Mutating a minibinder against a SUKH-4 immunity protein

The target is a SUKH-4 immunity protein from Thermomonosporaceae.

Target sequence: MISHQEMSDLWGEDGLLYIPPEHVERFRFDLRMLSPEAAIPAEVPLLFTAYIDDEIKLFNVLEIQVGDNEPMGLLALGAVPDEKMYYCLDGDTGRVLLLDLGDQVGLEPVNSSLATFVEFLYRLEQFIRADQGRATRAPRAAELRRELAALDPSAFADPESWWSIAFNQLQ

Starting binder sequence: GYKIVEFILKIYTPDETITLTFDVEVDEDFDVSDYYNLPKYTNGDYVLRPYVGESDDGKPYITFRRRRR

Structure prediction before any mutation:
């Protein structure tokens, strides 16, 4: 797992944001499932932004009810840039979910923990920075996929999952 | 067939609670206890998918786009 220092080296201290301690207490998150110091990057090009300019704001507490089910609590972490799609931390399980409020409402798992989600963002930031074009992208993506699948197998267990579809398109 | 399931989102802000309600069209066999798989039961397939392209000047770029299935 990456360290806080590694995150700071990649994104800079001013490129990191921190989940407020009151939310960590409120949801009773397992600290081992959180990223180092509960830090998230402010932006990862094309994949993630903490700068949300709509009704949902960074670190808002959300509640979702589908049909007559019991409501579930979420913590907003960020969004897919320029989309009504929000990465959320599940208050009950500690998983990272994607909430889609676009044309079709959707909710789906992304990563088993904030720790692995942030490590995926870290590795994808490096991948994007090192991209040298189409000729080398597919084999580099395939190698990264193997490494990330070892880190968080749940992210790729379903061939229709968020990360599975993403990597199929990169390869 | 399809049916309609209500999706209610509450956003807790310091000043108010914002409530958004959505009617979601899903397959007739959708069980609400399986809501973590909601996209697999929806009538449309607007799931965001990564896309890799090349700019007009030949420089590579990576982006994510909605794709209709």
């Amino acid at each position: 797992m990456i360290s806080h220092q590694e995150m700071s080296d990649l994104w800079g201290e001013d490129g990191l944001l921190y989940i407020p301690p009151e939310h960590v207490e409120r949801f009773r998150f397992d600290l081992r499932m959180l990223s180092p110091e509960a830090a998230i990057p402010a932006e990862v090009p094309l994949l993630f932004t903490a700068y949300i300019d709509d009704e949902i704001k960074l670190f808002n507490v959300l509640e979702i009810q589908v049909g007559d089910n019991e409501p579930m609590g979420l913590l907003a972490l960020g969004a897919v840039p320029d989309e009504k799609m929000y990465y959320c931390l599940d208050g009950d399980t500690g998983r990272v979910l994607l909430l889609d409020l676009g044309d079709q409402v959707g909710l789906e798992p992304v990563n088993s923990s904030l720790a692995t989600f942030v490590e995926f963002l870290y590795r994808l930031e490096q991948f994007i920075r090192a991209d040298q074009g189409r000729a080398t992208r597919a084999p580099r993506a395939a190698e990264l996929r193997r490494e990330l699948a070892a880190l968080d197998p749940s992210a790729f267990a379903d061939p229709e999952s968020w990360w599975s579809i993403a990597f199929n398109q990169l390869q | 067939g399809y049916k309609i399931v209500e999706f209610i989102l509450k956003i807790y802000t310091p000043d108010e609670t914002i409530t958004l309600t959505f009617d979601v069209e899903v397959d007739e066999d959708f069980d609400v206890s399986d809501y973590y798989n909601l996209p697999k039961y929806t009538n449309g397939d607007y799931v965001l998918r990564p896309y890799v392209g090349e700019s007009d000047d030949g420089k590579p770029y990576i982006t994510f786009r909605r794709r209709r299935r």

All structures here are computed rather than measured, so read every effect on binding as a prediction.

What happens when the binder's loop takes Val32Pro and Pro39Gly? The result is a large predicted gain, and this design becomes the incumbent, the best so far. Pro32 keeps a backbone hydrogen bond to target Asn69 but gives up valine's packing there. Pro39 lay against target Gly106, Leu107 and Glu108, whereas Gly39 bonds to Leu107 backbone to backbone. Glycine's flexibility and free amide hydrogen may allow this pairing, though neither mutation is tested alone. Binder Arg49 also gains a salt bridge to target Glu108.

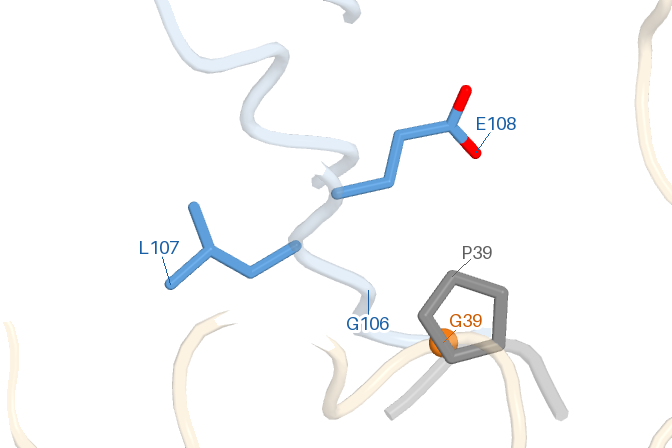
Pro39Gly is shown with the old residue in gray, the new in orange, and target Gly106, Leu107 and Glu108 in blue. These views use one predicted model apiece and draw its polar contacts as dashes; the text goes by what most predictions agree on, which may be fewer bonds.

How do the strand mutations Ile11His, Phe64Trp and Arg67His fare? They are predicted to destabilize the complex and are dropped. His11 adds a hydrogen bond to target Asn60 but loses contact with Glu55, while Trp64 touches the same residues as phenylalanine. His67 rests on target Ile165 in place of arginine's salt bridge to Glu160. That lost charge pair is one possible cause.

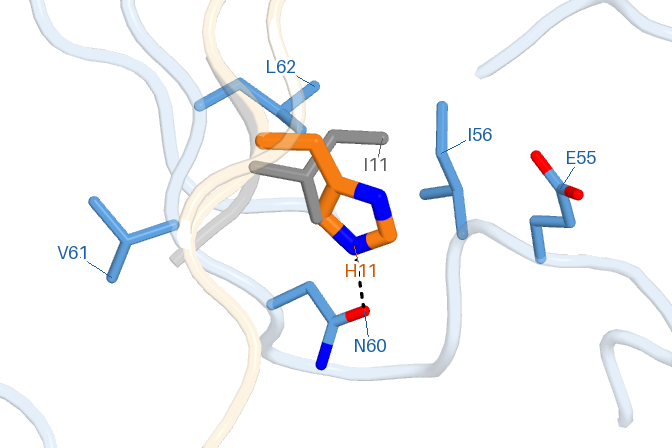
Ile11His appears beside target Glu55, Ile56, Asn60 and Leu62.

What does Tyr36Pro do in the binder's loop? Predicted binding is much weaker, so tyrosine stays. Proline keeps contact with target Pro109 and adds a backbone hydrogen bond to Glu108, but no longer reaches Arg95. Binder residues 48, 50 and 52 also lose contacts, suggesting that the rigid ring disturbs the fit beyond the loop.

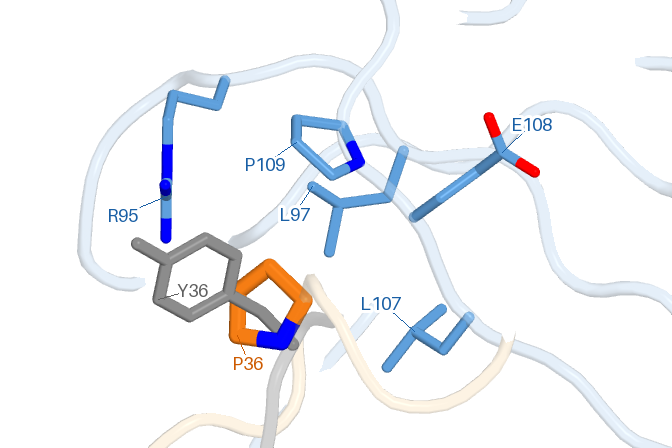
Tyr36Pro is drawn with target Arg95, Glu108 and Pro109.

What follows from Gly44Ala, further along that loop? It is predicted to stabilize the complex and joins the incumbent. Glycine only grazes target Gln104, while alanine settles against it. No other contact changes, so the added methyl group probably helps by filling a small gap or steadying the loop.

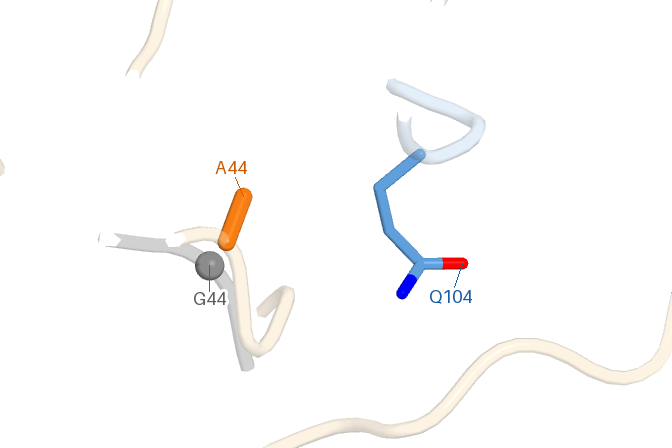
Gly44Ala is shown next to target Gln104.

Does Phe22Tyr, in the binder's second strand, make a difference? Predicted binding is about the same, and the incumbent stands. Both rings lie against target Leu101 and Val105, and the added hydroxyl finds no hydrogen-bond partner on the target.

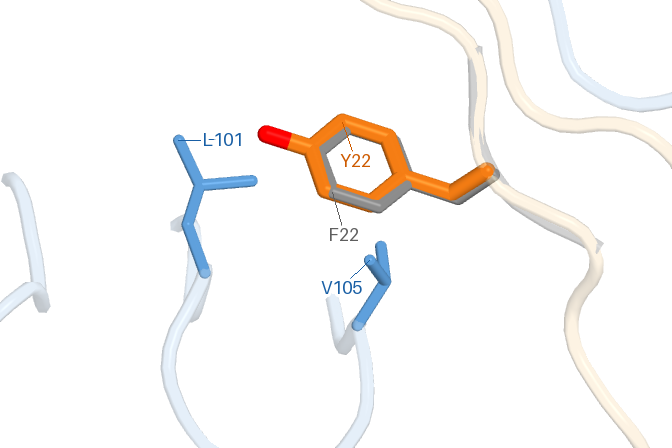
Phe22Tyr appears with target Leu101 and Val105.

What comes of combining Val5Ala, Phe22His and Glu54Gln across three strands? This step brings a large predicted loss and is discarded. Ala5 scarcely reaches target Val66, which valine covered, and His22 keeps target Val105 but loses Leu101. Neutral Gln54 gives up glutamate's salt bridges to target Arg134 and Arg137. Reduced hydrophobic contact and lost charge pairing could both contribute.

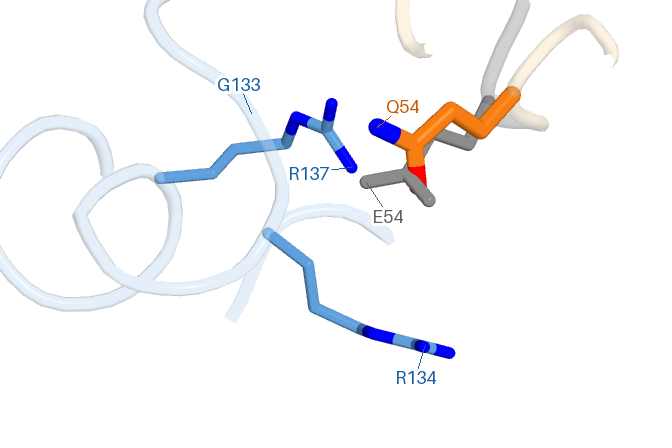
Glu54Gln is drawn beside target Gly133, Arg134 and Arg137.

How does the design respond to Tyr51Asn and Pro60Glu, in its third and fourth strands? It is expected to be a much weaker binder, so neither is kept. Asn51 loses tyrosine's faint contact with target Gln169. Glu60 forms a salt bridge to target Arg134 but abandons proline's packing against Asp131 and Arg137. Binder Arg49 also loses its links to target Glu108 and Glu160, and the new charge pair apparently cannot cover these costs.

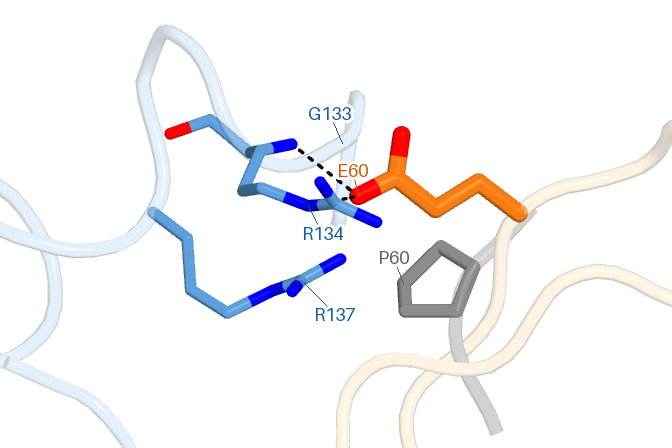
Pro60Glu is shown near target Arg134 and Arg137, with the old binder laid onto the new pose.

What is the effect of Phe64Met in the fourth strand? The prediction is essentially unchanged, and phenylalanine stays. Methionine retains contact with target Val80 and Trp162 while losing Leu47, which suggests that this site does not require an aromatic ring.

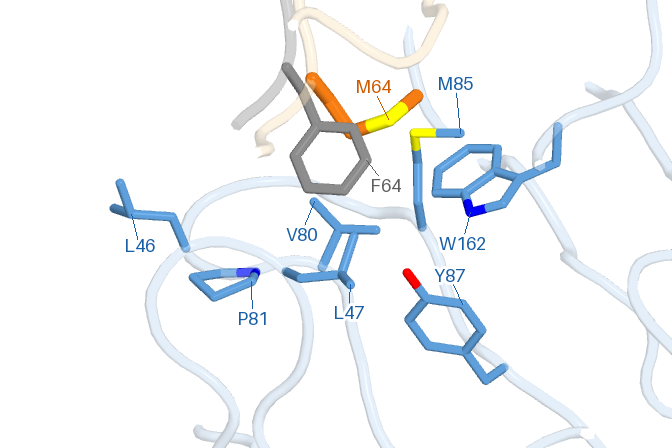
Phe64Met appears among target Leu47, Val80 and Trp162.

Where do Tyr36Asp in the loop and Ile62Arg in the fourth strand lead? They are predicted to destabilize the complex greatly and are set aside. Asp36 makes a salt bridge to target Arg95, replacing tyrosine's packing against Met72, Arg95 and Leu97 and its backbone bond to Glu108. Arg62 leaves isoleucine's partner, target Leu124, and only brushes Gln169. The binder shifts on the target, perhaps because charges suit these largely hydrophobic spots poorly.

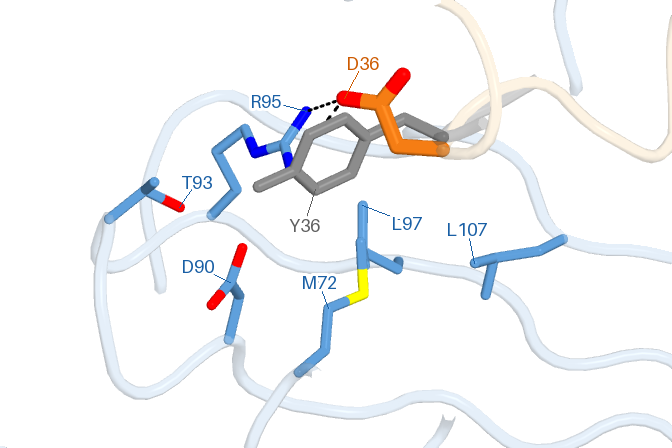
Tyr36Asp is drawn with target Met72, Asp90, Arg95 and Leu97.

What about Pro32Val and Thr42Gln in the loop, together with Pro60Ile? Predicted binding is weaker, and the incumbent holds. Val32 loses the backbone hydrogen bond to target Asn69. Gln42 bonds to target Gln104 and Val105, where threonine hardly made contact, and Ile60 adds target Phe127 and Leu170 to proline's partners. These gains make the outcome hard to explain from contacts, although removing two prolines may cost useful rigidity.

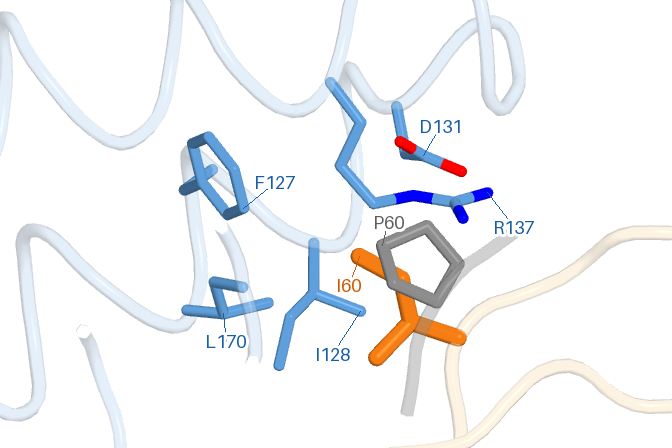
Pro60Ile is shown with target Phe127, Asp131, Arg137 and Leu170.

How do Glu54Arg and Tyr61Phe, in the third and fourth strands, compare with the incumbent? The predicted loss is large, and both are dropped. Phe61 touches target Leu46 just as tyrosine does. Arg54 pairs with target Asp131 but forfeits the salt bridges to Arg134 and Arg137 and puts a positive charge near Arg137. The charge reversal is therefore the likelier cause.

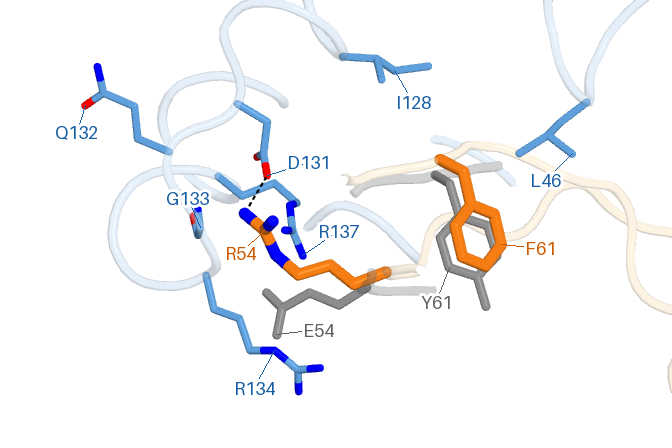
Glu54Arg and Tyr61Phe appear with target Leu46, Asp131, Arg134 and Arg137.

What happens with Pro32Ser and Pro60Val? The design is expected to be a weaker binder and is not kept. Ser32 preserves the backbone bond to target Asn69, and Val60 still meets target Asp131 and Arg137. Neighboring binder Lys59, however, loses its hydrogen bond to the Asp131 backbone, as it did when these prolines were replaced before. One or both prolines may help hold the binder's shape.

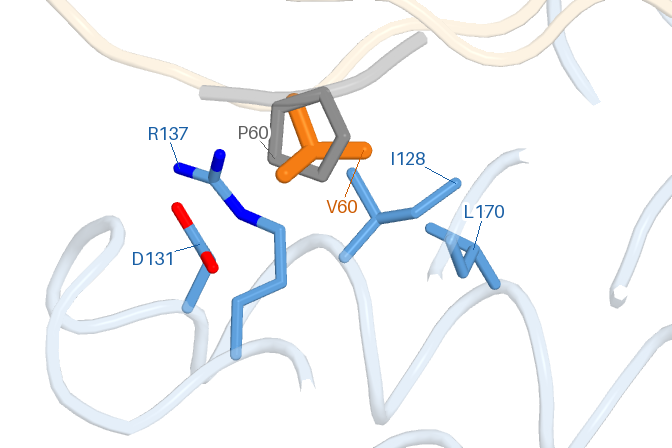
Pro60Val is drawn near target Ile128, Asp131, Arg137 and Leu170.

What do Phe22Met and Leu48Tyr do in the second and third strands? They give a predicted loss, leaving the incumbent in place. Met22 touches target Val105 but no longer Leu101, while Tyr48 keeps leucine's contacts with target Glu83 and Met85. Thinner coverage of Leu101 or extra bulk at binder position 48 could be responsible.

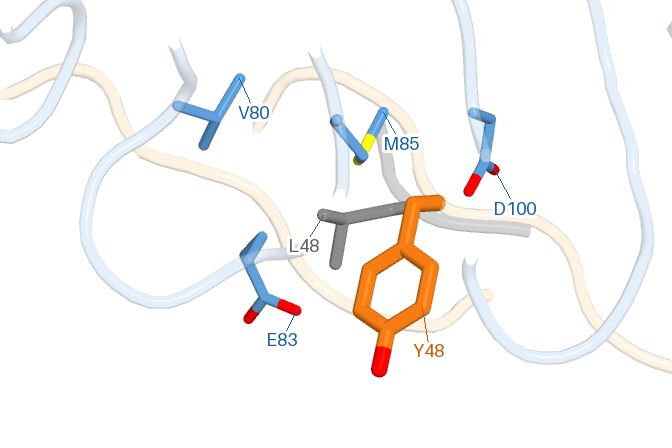
Leu48Tyr is shown beside target Val80, Glu83, Met85 and Asp100.

How does the loop mutation Leu38Tyr fare alongside Phe64Trp? Predicted binding is far weaker, and neither carries forward. Leu38 touches target Val66 and bonds to the Leu107 backbone, whereas Tyr38 lies against target Val105 and Gly106. Binder Gly39 loses its bond to Leu107 too, so the larger ring may pull the loop out of register. Trp64 loses target Leu47 and may share the blame.

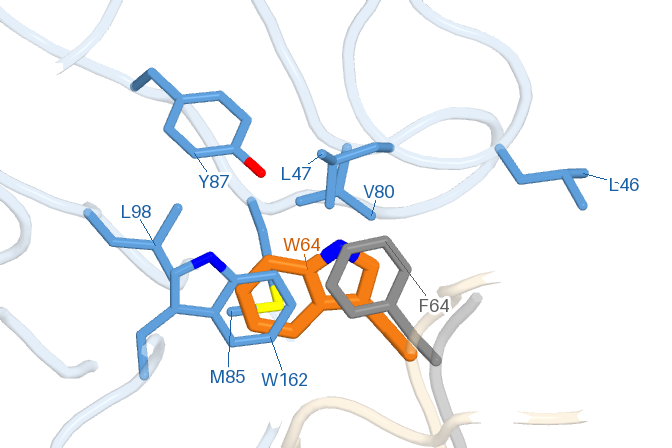
Phe64Trp appears among target Leu47, Val80, Met85 and Trp162.

What results from Phe22Tyr, Tyr36Ile and Phe64Ser together? They are predicted to stabilize the complex, and all three enter the incumbent. Tyr22, neutral when tried alone, still covers target Leu101 and Val105. Ile36 gives up target Met72 and Arg95 but retains Leu97 and the backbone bond to Glu108. Of phenylalanine's target partners, Ser64 keeps only Trp162, while binder Ile62 gains contact with target Leu47 and binder Thr63 bonds to the backbone of target Leu46. A smaller residue 64 may let this strand settle closer, but the step does not isolate that effect.

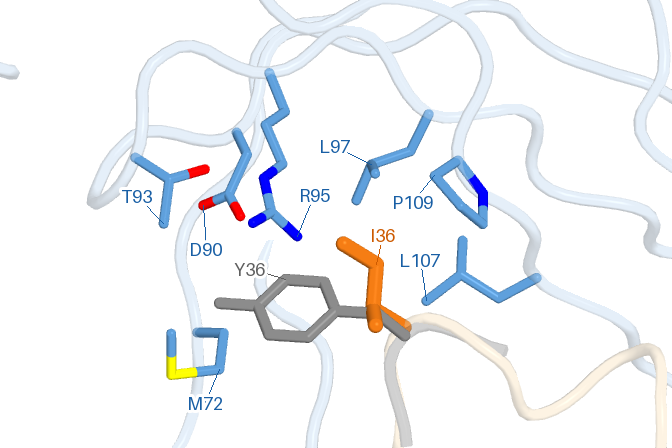
Tyr36Ile is drawn with target Met72, Arg95, Leu97 and Leu107.

What do the strand mutations Ile11Val, Arg49Gln and Tyr51Trp bring? The outcome is a large predicted loss, so the incumbent stays. The shorter Val11 keeps target Asn60 and Leu62 but loses Glu55 and Ile56. Gln49 rests against target Ile165, without arginine's salt bridge to Glu108 or hydrogen bond to the Glu160 backbone. Trp51, like tyrosine, only skims target Gln169, making the other two mutations the likelier causes.

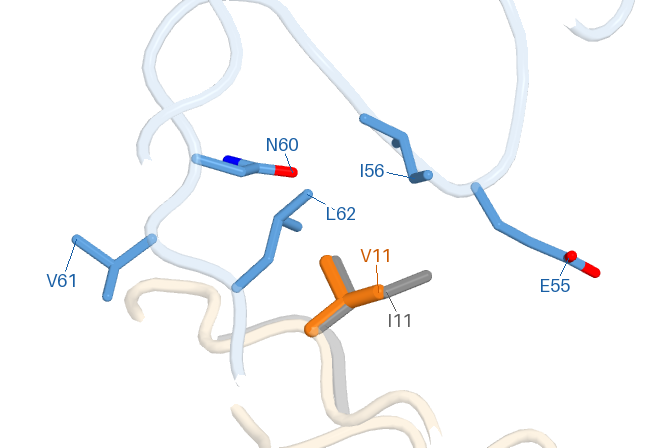
Ile11Val is shown with target Glu55, Ile56, Asn60 and Leu62.

The best design overall carries Phe22Tyr, Val32Pro, Tyr36Ile, Pro39Gly, Gly44Ala and Phe64Ser, and is expected to be a much stronger binder than the starting design.

Final binder sequence: GYKIVEFILKIYTPDETITLTYDVEVDEDFDPSDYINLGKYTNADYVLRPYVGESDDGKPYITSRRRRR

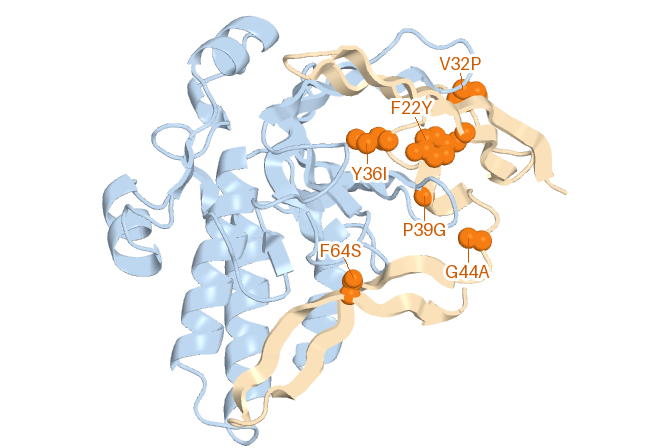
The whole final complex is shown with the target in pale blue, the binder in pale orange and the side chains that differ from the start as orange spheres.

For this target, the predictions favor backbone pairing supported by hydrophobic side chains. The binder's first strand pairs with target residues 61 to 67, with binder Val5, Phe7, Leu9 and Ile11 packed alongside, and its loop bonds to the backbone of target Leu107 and Glu108. The favored loop has Pro32, isoleucine or tyrosine at 36, Leu38, Gly39 and Ala44. Phenylalanine or tyrosine at binder position 22 covers target Leu101 and Val105. Nonpolar binder residues at 48, 50, 52, 60 and 62 carry much of the remaining interface, while position 64 needs no ring. The favored charges include binder Arg49 facing target Glu108 and binder Glu54 facing target Arg134 and Arg137.

The predictions disfavor proline at binder position 36. With less certainty, because these mutations come in combinations, they also argue against removing the charges at 49 and 54, adding charges at 36 and 62, replacing the prolines at 32 and 60, shrinking residues 5 and 11, and placing tyrosine at 38 or tryptophan at 64.